Designing a minibinder against an HK97 family phage prohead protease

The most distinctive residue at this site is a phenylalanine on a target strand, just ahead of a short glycine-arginine loop. The target is an HK97 family phage prohead protease from Pseudomonadota, possibly just one domain of it, and the binder is a 74-residue helical miniprotein.

Target sequence: MEGEEKTHYRKAFNSPYLSSADIVGPTVLTISRVGLQSDATNKTKDSFNTAYFEEQELRKGERLKPMILNAHNSKVMKDLTGSHFLEDWSNVRVTIYVDPNVRFGRETVEGLRISPQPPAESKATITPEKGQMWTNAKNAYLRDGDFEAVLKRAHISEENQALIVKECGSV

Starting binder: SSEDVLSEEAFRRLRRILMYEVGHDAAQQVQELYRSDDKARRAALKAAYEDAESVDDLMDRVYELIEQALRRRQ

In silico complex, binder last:
Amino acid sequence: MEGEEKTHYRKAFNSPYLSSADIVGPTVLTISRVGLQSDATNKTKDSFNTAYFEEQELRKGERLKPMILNAHNSKVMKDLTGSHFLEDWSNVRVTIYVDPNVRFGRETVEGLRISPQPPAESKATITPEKGQMWTNAKNAYLRDGDFEAVLKRAHISEENQALIVKECGSV
Amino acid sequence: SSEDVLSEEAFRRLRRILMYEVGHDAAQQVQELYRSDDKARRAALKAAYEDAESVDDLMDRVYELIEQALRRRQ
């Protein structure tokens, strides 16, 4: 069973571009930029809209590859950003998923889709290891006497809230 | 290039259509047919391109060739 898992997994790694085989479920990623790039897989001179991501790995030990945008996904980027220009498609949080019903003639195949629904805004999680954020949360608590302002902008566990309360009460 | 192989220009055009209308995975699968060691697969791709009566017909023919190739791998 070892050889079957390795062979399947290694076939997905050989492409220089993100493919439907790489994505297990809906995945929130940040597109850092989109540019016209020549396709590395067939050494043609044709260029395609190519999305690069801020994240370095898709999962532990697996490099996150750039994504070539087809006509459908390019239109979604236009709609999400409100711009027809690739230079404006930077720092865009998107949900990428596998659609099993991408048209191929009269038939369907799996393909990568960018969701037209923007992902929910992600709040940072405040823990003692977050240095500046931890200090800012303590200062907000000292100012306000509660965590209302902190919780509007970030996640902080009840355990860590209690820890801040204890630290702020120490001499 | 052999007489049974799709021309480079025609291959590039087909690949662009697949890239924009379907996606990179489909374009990659067509590239594998185009560069296959199997002469029958290369000739079938050329015939599909030259005999197609429309883009939709071309896509249907290419889909079938890809499916046939995938089944033989299984």

Every structure and binding effect here is computed, not measured. Substitutions are always in the binder, and each design is compared with its parent, the best design up to that point.

1. L18G, M19Q and D25E alter three contacts. Binder Leu18 lies against target Phe104, Met19 against target Phe48 and Ile68, and Asp25 hydrogen-bonds to target Ser20. Our model estimates that the combination greatly diminishes binding. No reliable pose emerges, so new contacts are unknown. Removing hydrophobic surface while lengthening a hydrogen-bonding side chain could explain this, but the effects cannot be separated.

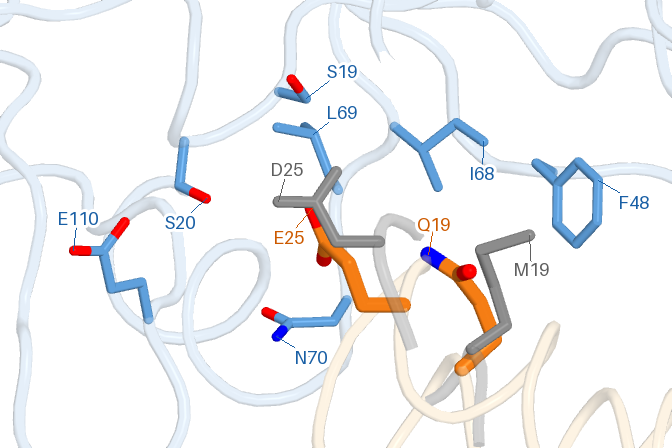
M19Q and D25E near target Ser19, Ser20, Phe48 and Ile68, with old side chains gray, new ones orange and target residues blue. Throughout, dashed lines are the polar contacts of just the one model drawn; only those that persist from model to model count as bonds in the text.

2. Next come F11L, R35K and D60M. Binder Phe11 and Arg35 only graze target Asn42, whereas Asp60 forms a salt bridge and a backbone hydrogen bond with target Arg106. By prediction, this variant probably binds far less strongly. Its placement is uncertain. Methionine cannot reproduce those polar contacts, making D60M a plausible suspect.

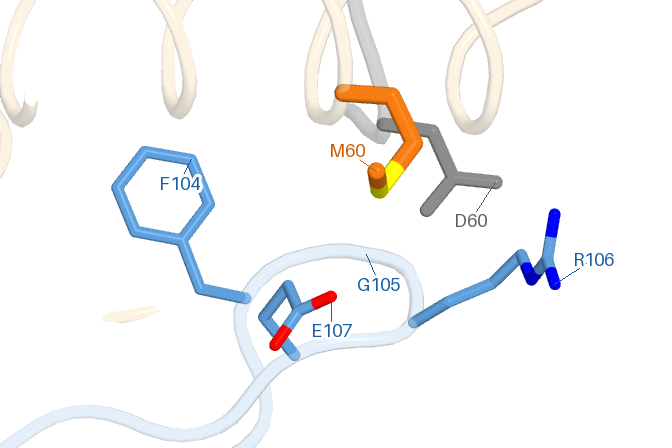
D60M beside target Phe104, Gly105, Arg106 and Glu107.

3. R12H replaces an arginine that touches target Thr44 and pairs with Asp46, and G23L replaces a loop glycine just touching target Asn70. The binder bearing both is predicted to stick much worse than the parent. His12 keeps only Thr44, Leu23 reaches target Val109, and the pose shifts, breaking hydrogen bonds to target Thr41 and Ser20. Bulk in the loop may be displacing the binder.

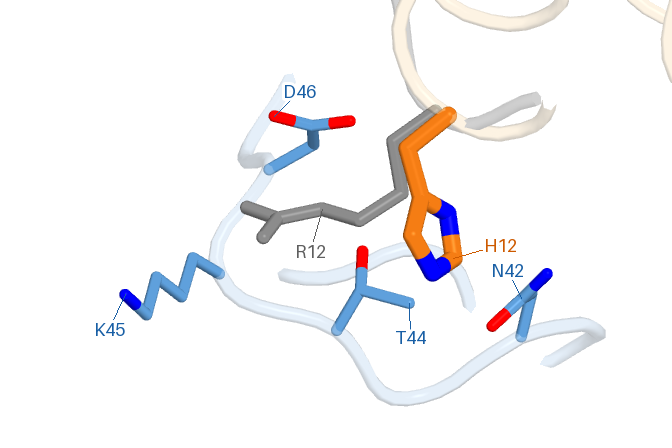
R12H beside target Asn42, Thr44, Lys45 and Asp46.

4. This design combines Q31L, D60S and V62R. Binder Gln31 hydrogen-bonds to the backbone of target Thr41, Asp60 engages target Arg106, and Val62 rests on target Phe104. The model estimates a large loss of binding, and cannot place the binder with confidence. A long, charged arginine seems ill suited to the hydrophobic contact with Phe104, though the other substitutions also remove polar groups or charge.

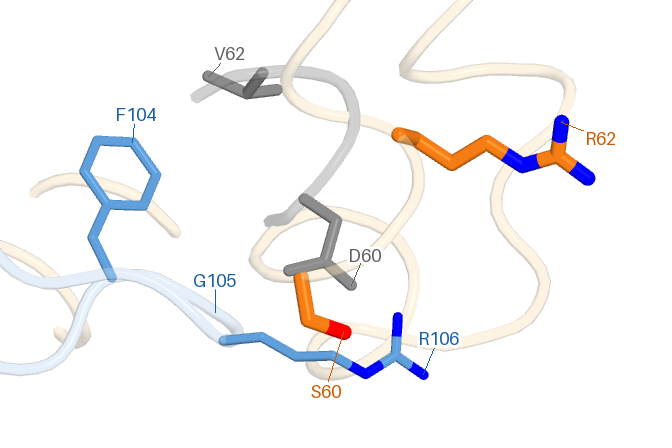
D60S and V62R, overlaid on the parent's pose, near target Phe104, Gly105 and Arg106.

5. Here we have R12S, Y20W and D60S. Binder Arg12 and Asp60 form salt bridges with target Asp46 and Arg106, while Tyr20 touches target Phe48 and shares a backbone hydrogen bond with Ala71. The variant is expected to bind more strongly, and becomes the parent. The serines hydrogen-bond to the same partners, and Trp20 keeps the backbone bond while covering target Asn70 and Ala71. The larger ring may help, though no substitution is isolated. D60S alone evidently does not account for design 4.

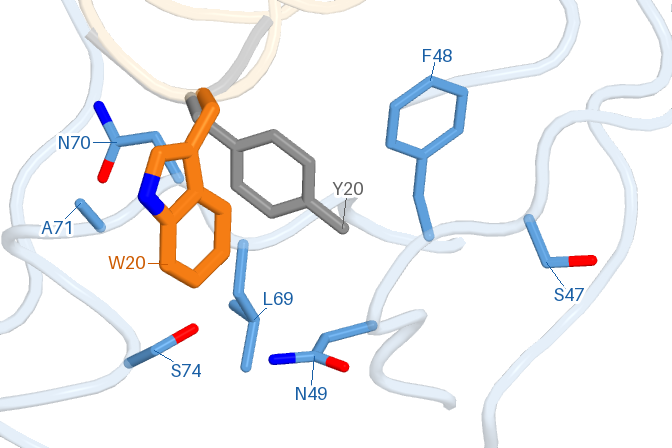
Y20W among target Phe48, Leu69, Asn70, Ala71 and Ser74.

6. R16Q, W20Y and Q31E follow. Binder Arg16 pairs with target Asp46 and touches Phe48, Trp20 covers target Asn70 and Ala71, and Gln31 bonds to the target's Thr41 backbone. The binder carrying these is predicted to stick far worse than the parent. Gln16 stays in contact without the salt bridge, Tyr20 no longer covers Asn70, and Glu31 loses the hydrogen bond, which a carboxylate cannot donate. These losses probably add up.

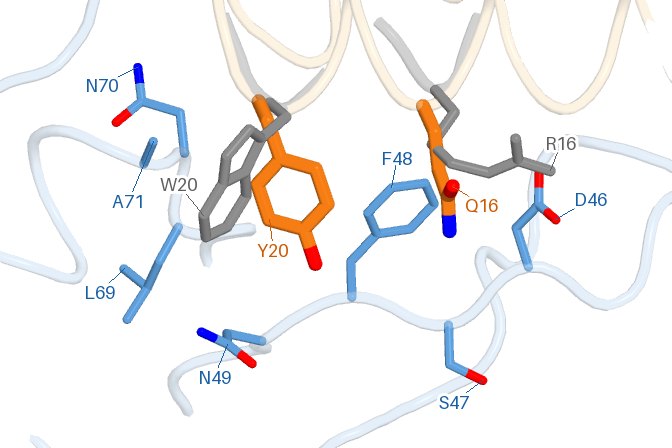
W20Y and R16Q near target Asp46, Phe48, Asn70 and Ala71.

7. The substitutions are E32R, K46R and D56E. Binder Glu32 brushes target Phe13, Lys46 has no consistent contact, and Asp56 pairs with target Arg103. Our model estimates that they boost binding, so all three carry forward. Neither new arginine makes a lasting contact, but Glu56 keeps its salt bridge and also lies against target Gly105 and Arg106. That extra reach is a reasonable explanation, although binder His24 also gains hydrogen bonds to target Asp39 and Thr41.

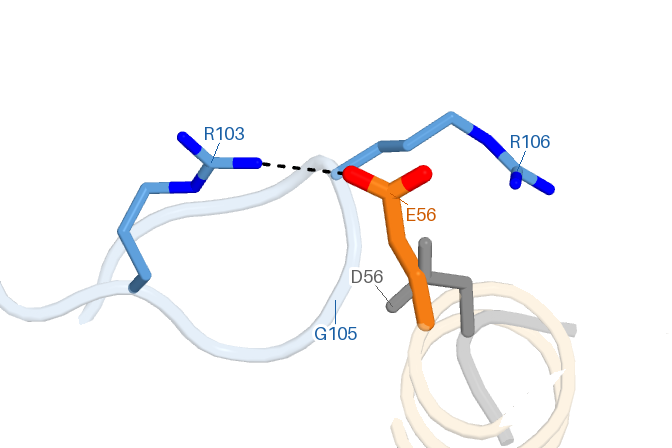
D56E with target Arg103, Gly105 and Arg106.

8. F11V, V62A and L70H involve a phenylalanine grazing target Asn42, a valine on target Phe104 and a leucine with no regular partner. The variant probably binds about as strongly in the model, and the parent stays. Val11, Ala62 and His70 only skim target Asn42, Phe104 and Tyr9, respectively. Binder position 62 apparently tolerates shrinking, so any harm from arginine in design 4 would more likely reflect its bulk or charge.

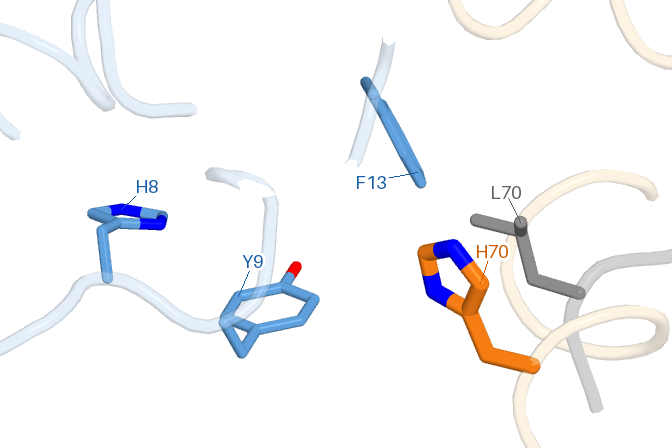
L70H near target His8, Tyr9 and Phe13.

9. Now take S12I, G23P and R35K. Binder Ser12 lightly touches target Thr44 and Asp46, Gly23 grazes target Asn70, and Arg35 hydrogen-bonds to target Asn42. With these, the binder is predicted to stick much worse than the parent. No dependable pose results. Proline may distort the turn between the first two helices, and together with design 3 this suggests a need for glycine, although both designs also change position 12.

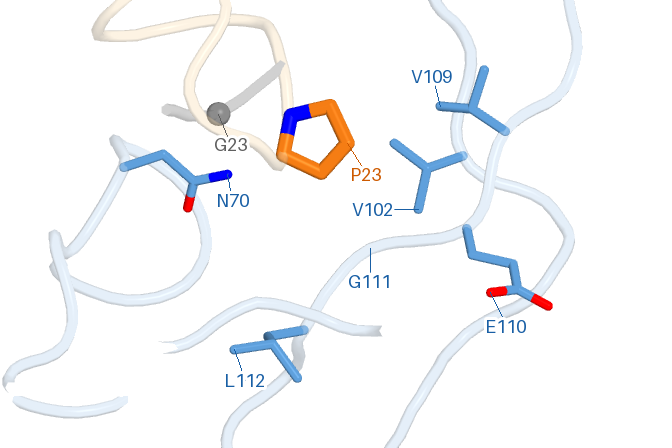
G23P near target Asn70, Val102, Val109 and Glu110.

10. R73L and Q74Y sit at the binder's C-terminus, where Arg73 just reaches target Lys11 and Gln74 has no steady partner. The model estimates essentially no change in binding, and neither is kept. Leu73 settles on target Phe13, and Tyr74 lies against target Tyr9 and hydrogen-bonds to its backbone. Contacts from a potentially mobile chain end may be worth little.

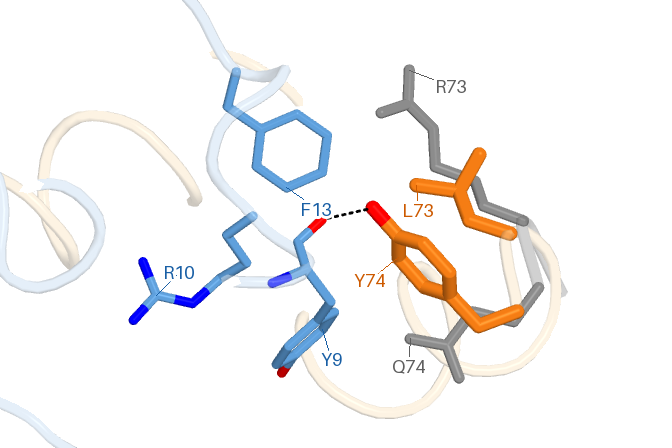
R73L and Q74Y near target Tyr9, Arg10 and Phe13, with the parent overlaid on the new pose.

11. R15Y, H24A and Q31A change a polar cluster. Binder Arg15 pairs with target Asp39, His24 bonds to target Asp39 and Thr41 while touching Tyr17 and Ile68, and Gln31 bonds to the Thr41 backbone. This variant is expected to bind about as strongly, so the parent remains. Tyr15 hydrogen-bonds to Asp39 and Thr41 and reaches target Phe48, Ala24 retains the packing, and Ala31 touches target Lys43. Tyrosine may compensate for the bonds the alanines lose.

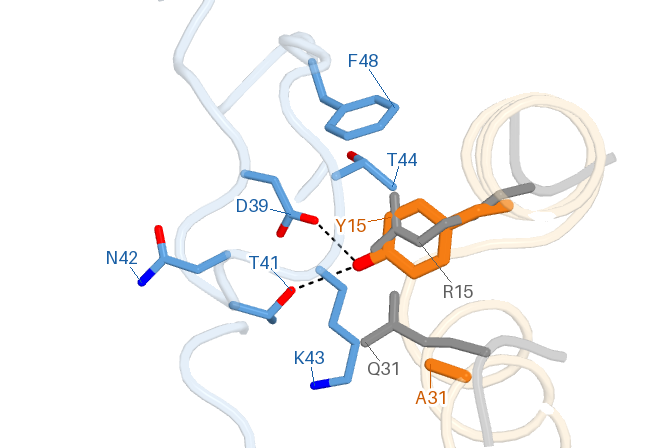
R15Y and Q31A among target Asp39, Thr41, Lys43, Thr44 and Phe48.

12. M59Y and I66V lie on the binder's fourth helix, where both original residues touch target Phe104 and Met59 also meets Gly105. The binder bearing them is predicted to stick far worse than the parent. Tyr59 keeps both neighbors, but Val66 loses contact, and binder His24 loses its hold on target Asp39, Thr41 and Ile68. A rigid ring at one position and a shorter branch at the other may spoil the fit around Phe104.

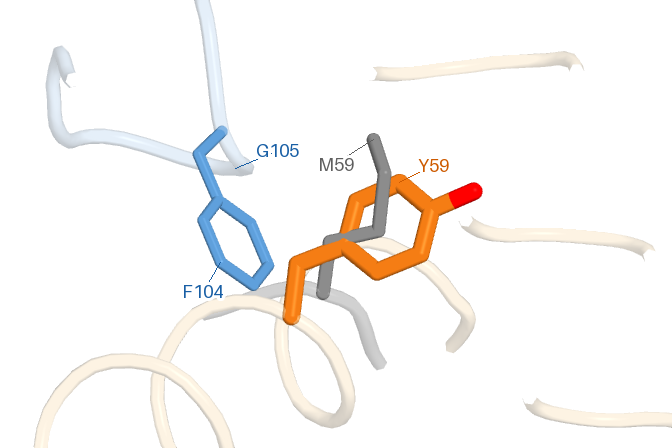
M59Y against target Phe104 and Gly105.

13. M19S, W20S and Y63V shrink three large side chains. Binder Met19 touches target Phe48 and Ile68, Trp20 spans target Phe48, Asn70 and Ala71, and Tyr63 meets target Phe104, Glu107 and Val109. Our model estimates sharply diminished binding. It finds no convincing pose, probably because so much packing surface disappears from both hydrophobic patches together.

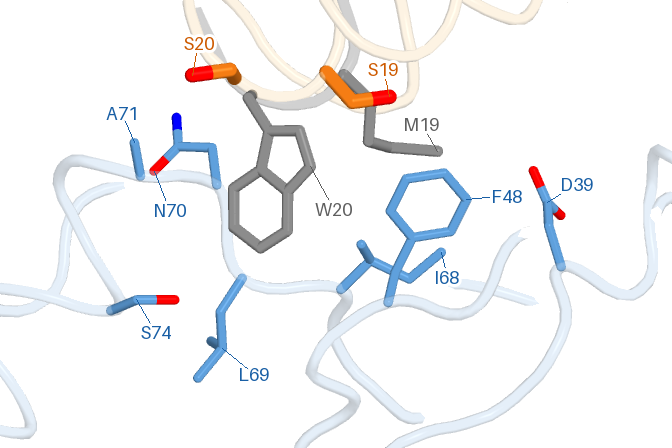
W20S and M19S, overlaid on the parent's pose, near target Phe48, Ile68, Asn70 and Ala71.

14. L18V and M59L both replace residues lying on target Phe104, with Met59 also touching Gly105. The variant is predicted to bind more strongly and takes over as parent. Val18 now only grazes the ring, while Leu59 keeps both of methionine's contacts. Leucine might fill that space with less flexibility, but the contacts do not clearly explain the gain.

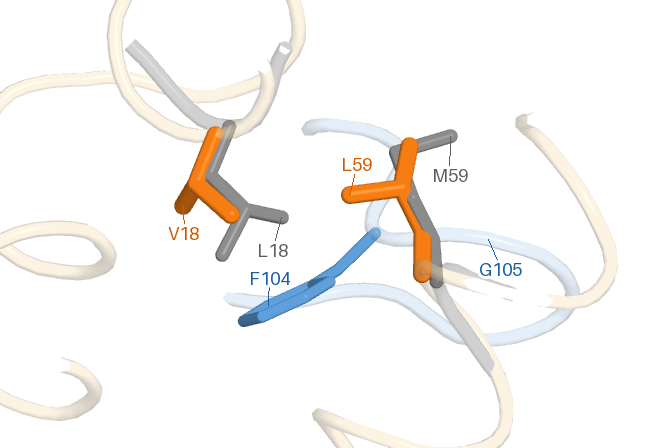
M59L and L18V around target Phe104 and Gly105.

15. Consider E8R, D25H and L59M. Binder Glu8 has no regular contact, Asp25 pairs with target Arg10 and hydrogen-bonds to Ser19 and Ser20, and Leu59 covers target Phe104 and Gly105. This binder is expected to stick much worse than the parent. Arg8 and His25 find no steady partners, and Met59 retains only Phe104. Since earlier parents accommodate methionine, losing the aspartate's network is the likeliest cause.

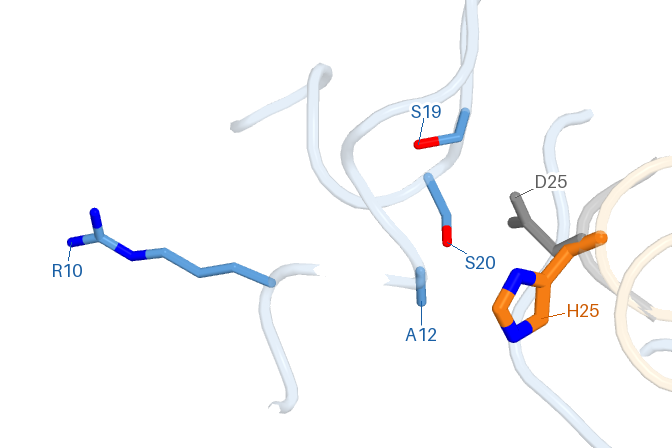
D25H near target Arg10, Ala12, Ser19 and Ser20.

16. Q31K and D38T replace a glutamine that now just brushes target Thr41 and a loop aspartate with no stable contact. The model estimates about the same binding, and the parent is retained. Lys31 hydrogen-bonds to the Thr41 backbone, while Thr38 finds no partner. As design 11 also suggests, this bond seems to matter little.

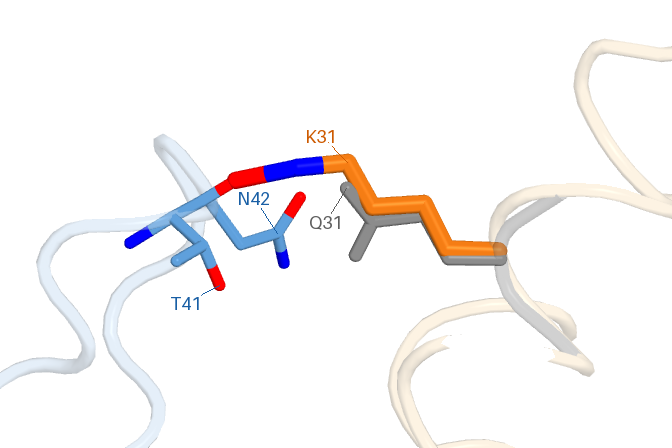
Q31K beside target Thr41 and Asn42.

The best overall is design 14, which carries R12S, L18V, Y20W, E32R, K46R, D56E, M59L and D60S. It has a confidently modelled interface and is predicted to bind far better than the start.

Final binder: SSEDVLSEEAFSRLRRIVMWEVGHDAAQQVQRLYRSDDKARRAALRAAYEDAESVEDLLSRVYELIEQALRRRQ

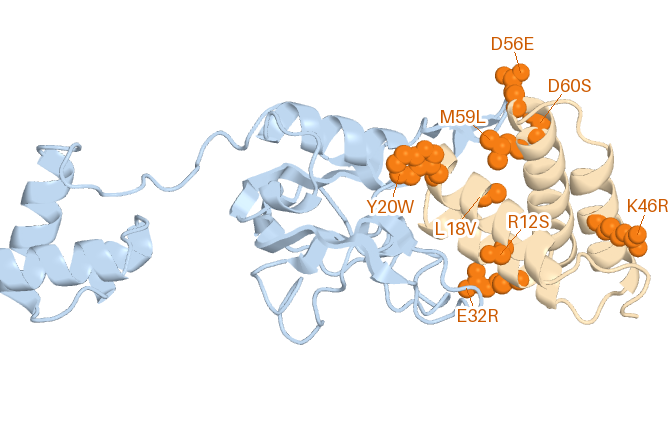
The final complex, with the target pale blue, the binder pale orange and side chains that differ from the start as orange spheres.

The predictions favor a snug hydrophobic cradle for target Phe104, built from binder Val22, Ala26, Leu59, Val62, Tyr63 and Ile66, with some room to shrink positions 18 and 62. At the second patch, they favor binder Met19 against target Phe48 and Ile68, and a large aromatic, Trp20, over target Asn70, Ala71 and Ser74.

Around these patches, they favor the short carboxylate of binder Asp25 facing target Arg10, Ser19 and Ser20, and binder Arg16 paired with target Asp46, which Ser12 also hydrogen-bonds. Target Arg106 is well served by binder Glu56, Asp57 and the small, polar Ser60. Binder positions 15, 24 and 31 and the C-terminus appear more forgiving.

The predictions argue against replacing binder Gly23 or Asp25, trimming Met19, Trp20, Tyr63 or Ile66, and placing tyrosine at 59 or arginine at 62. Each warning rests on substitutions made in combination, so the individual contributions remain inferences.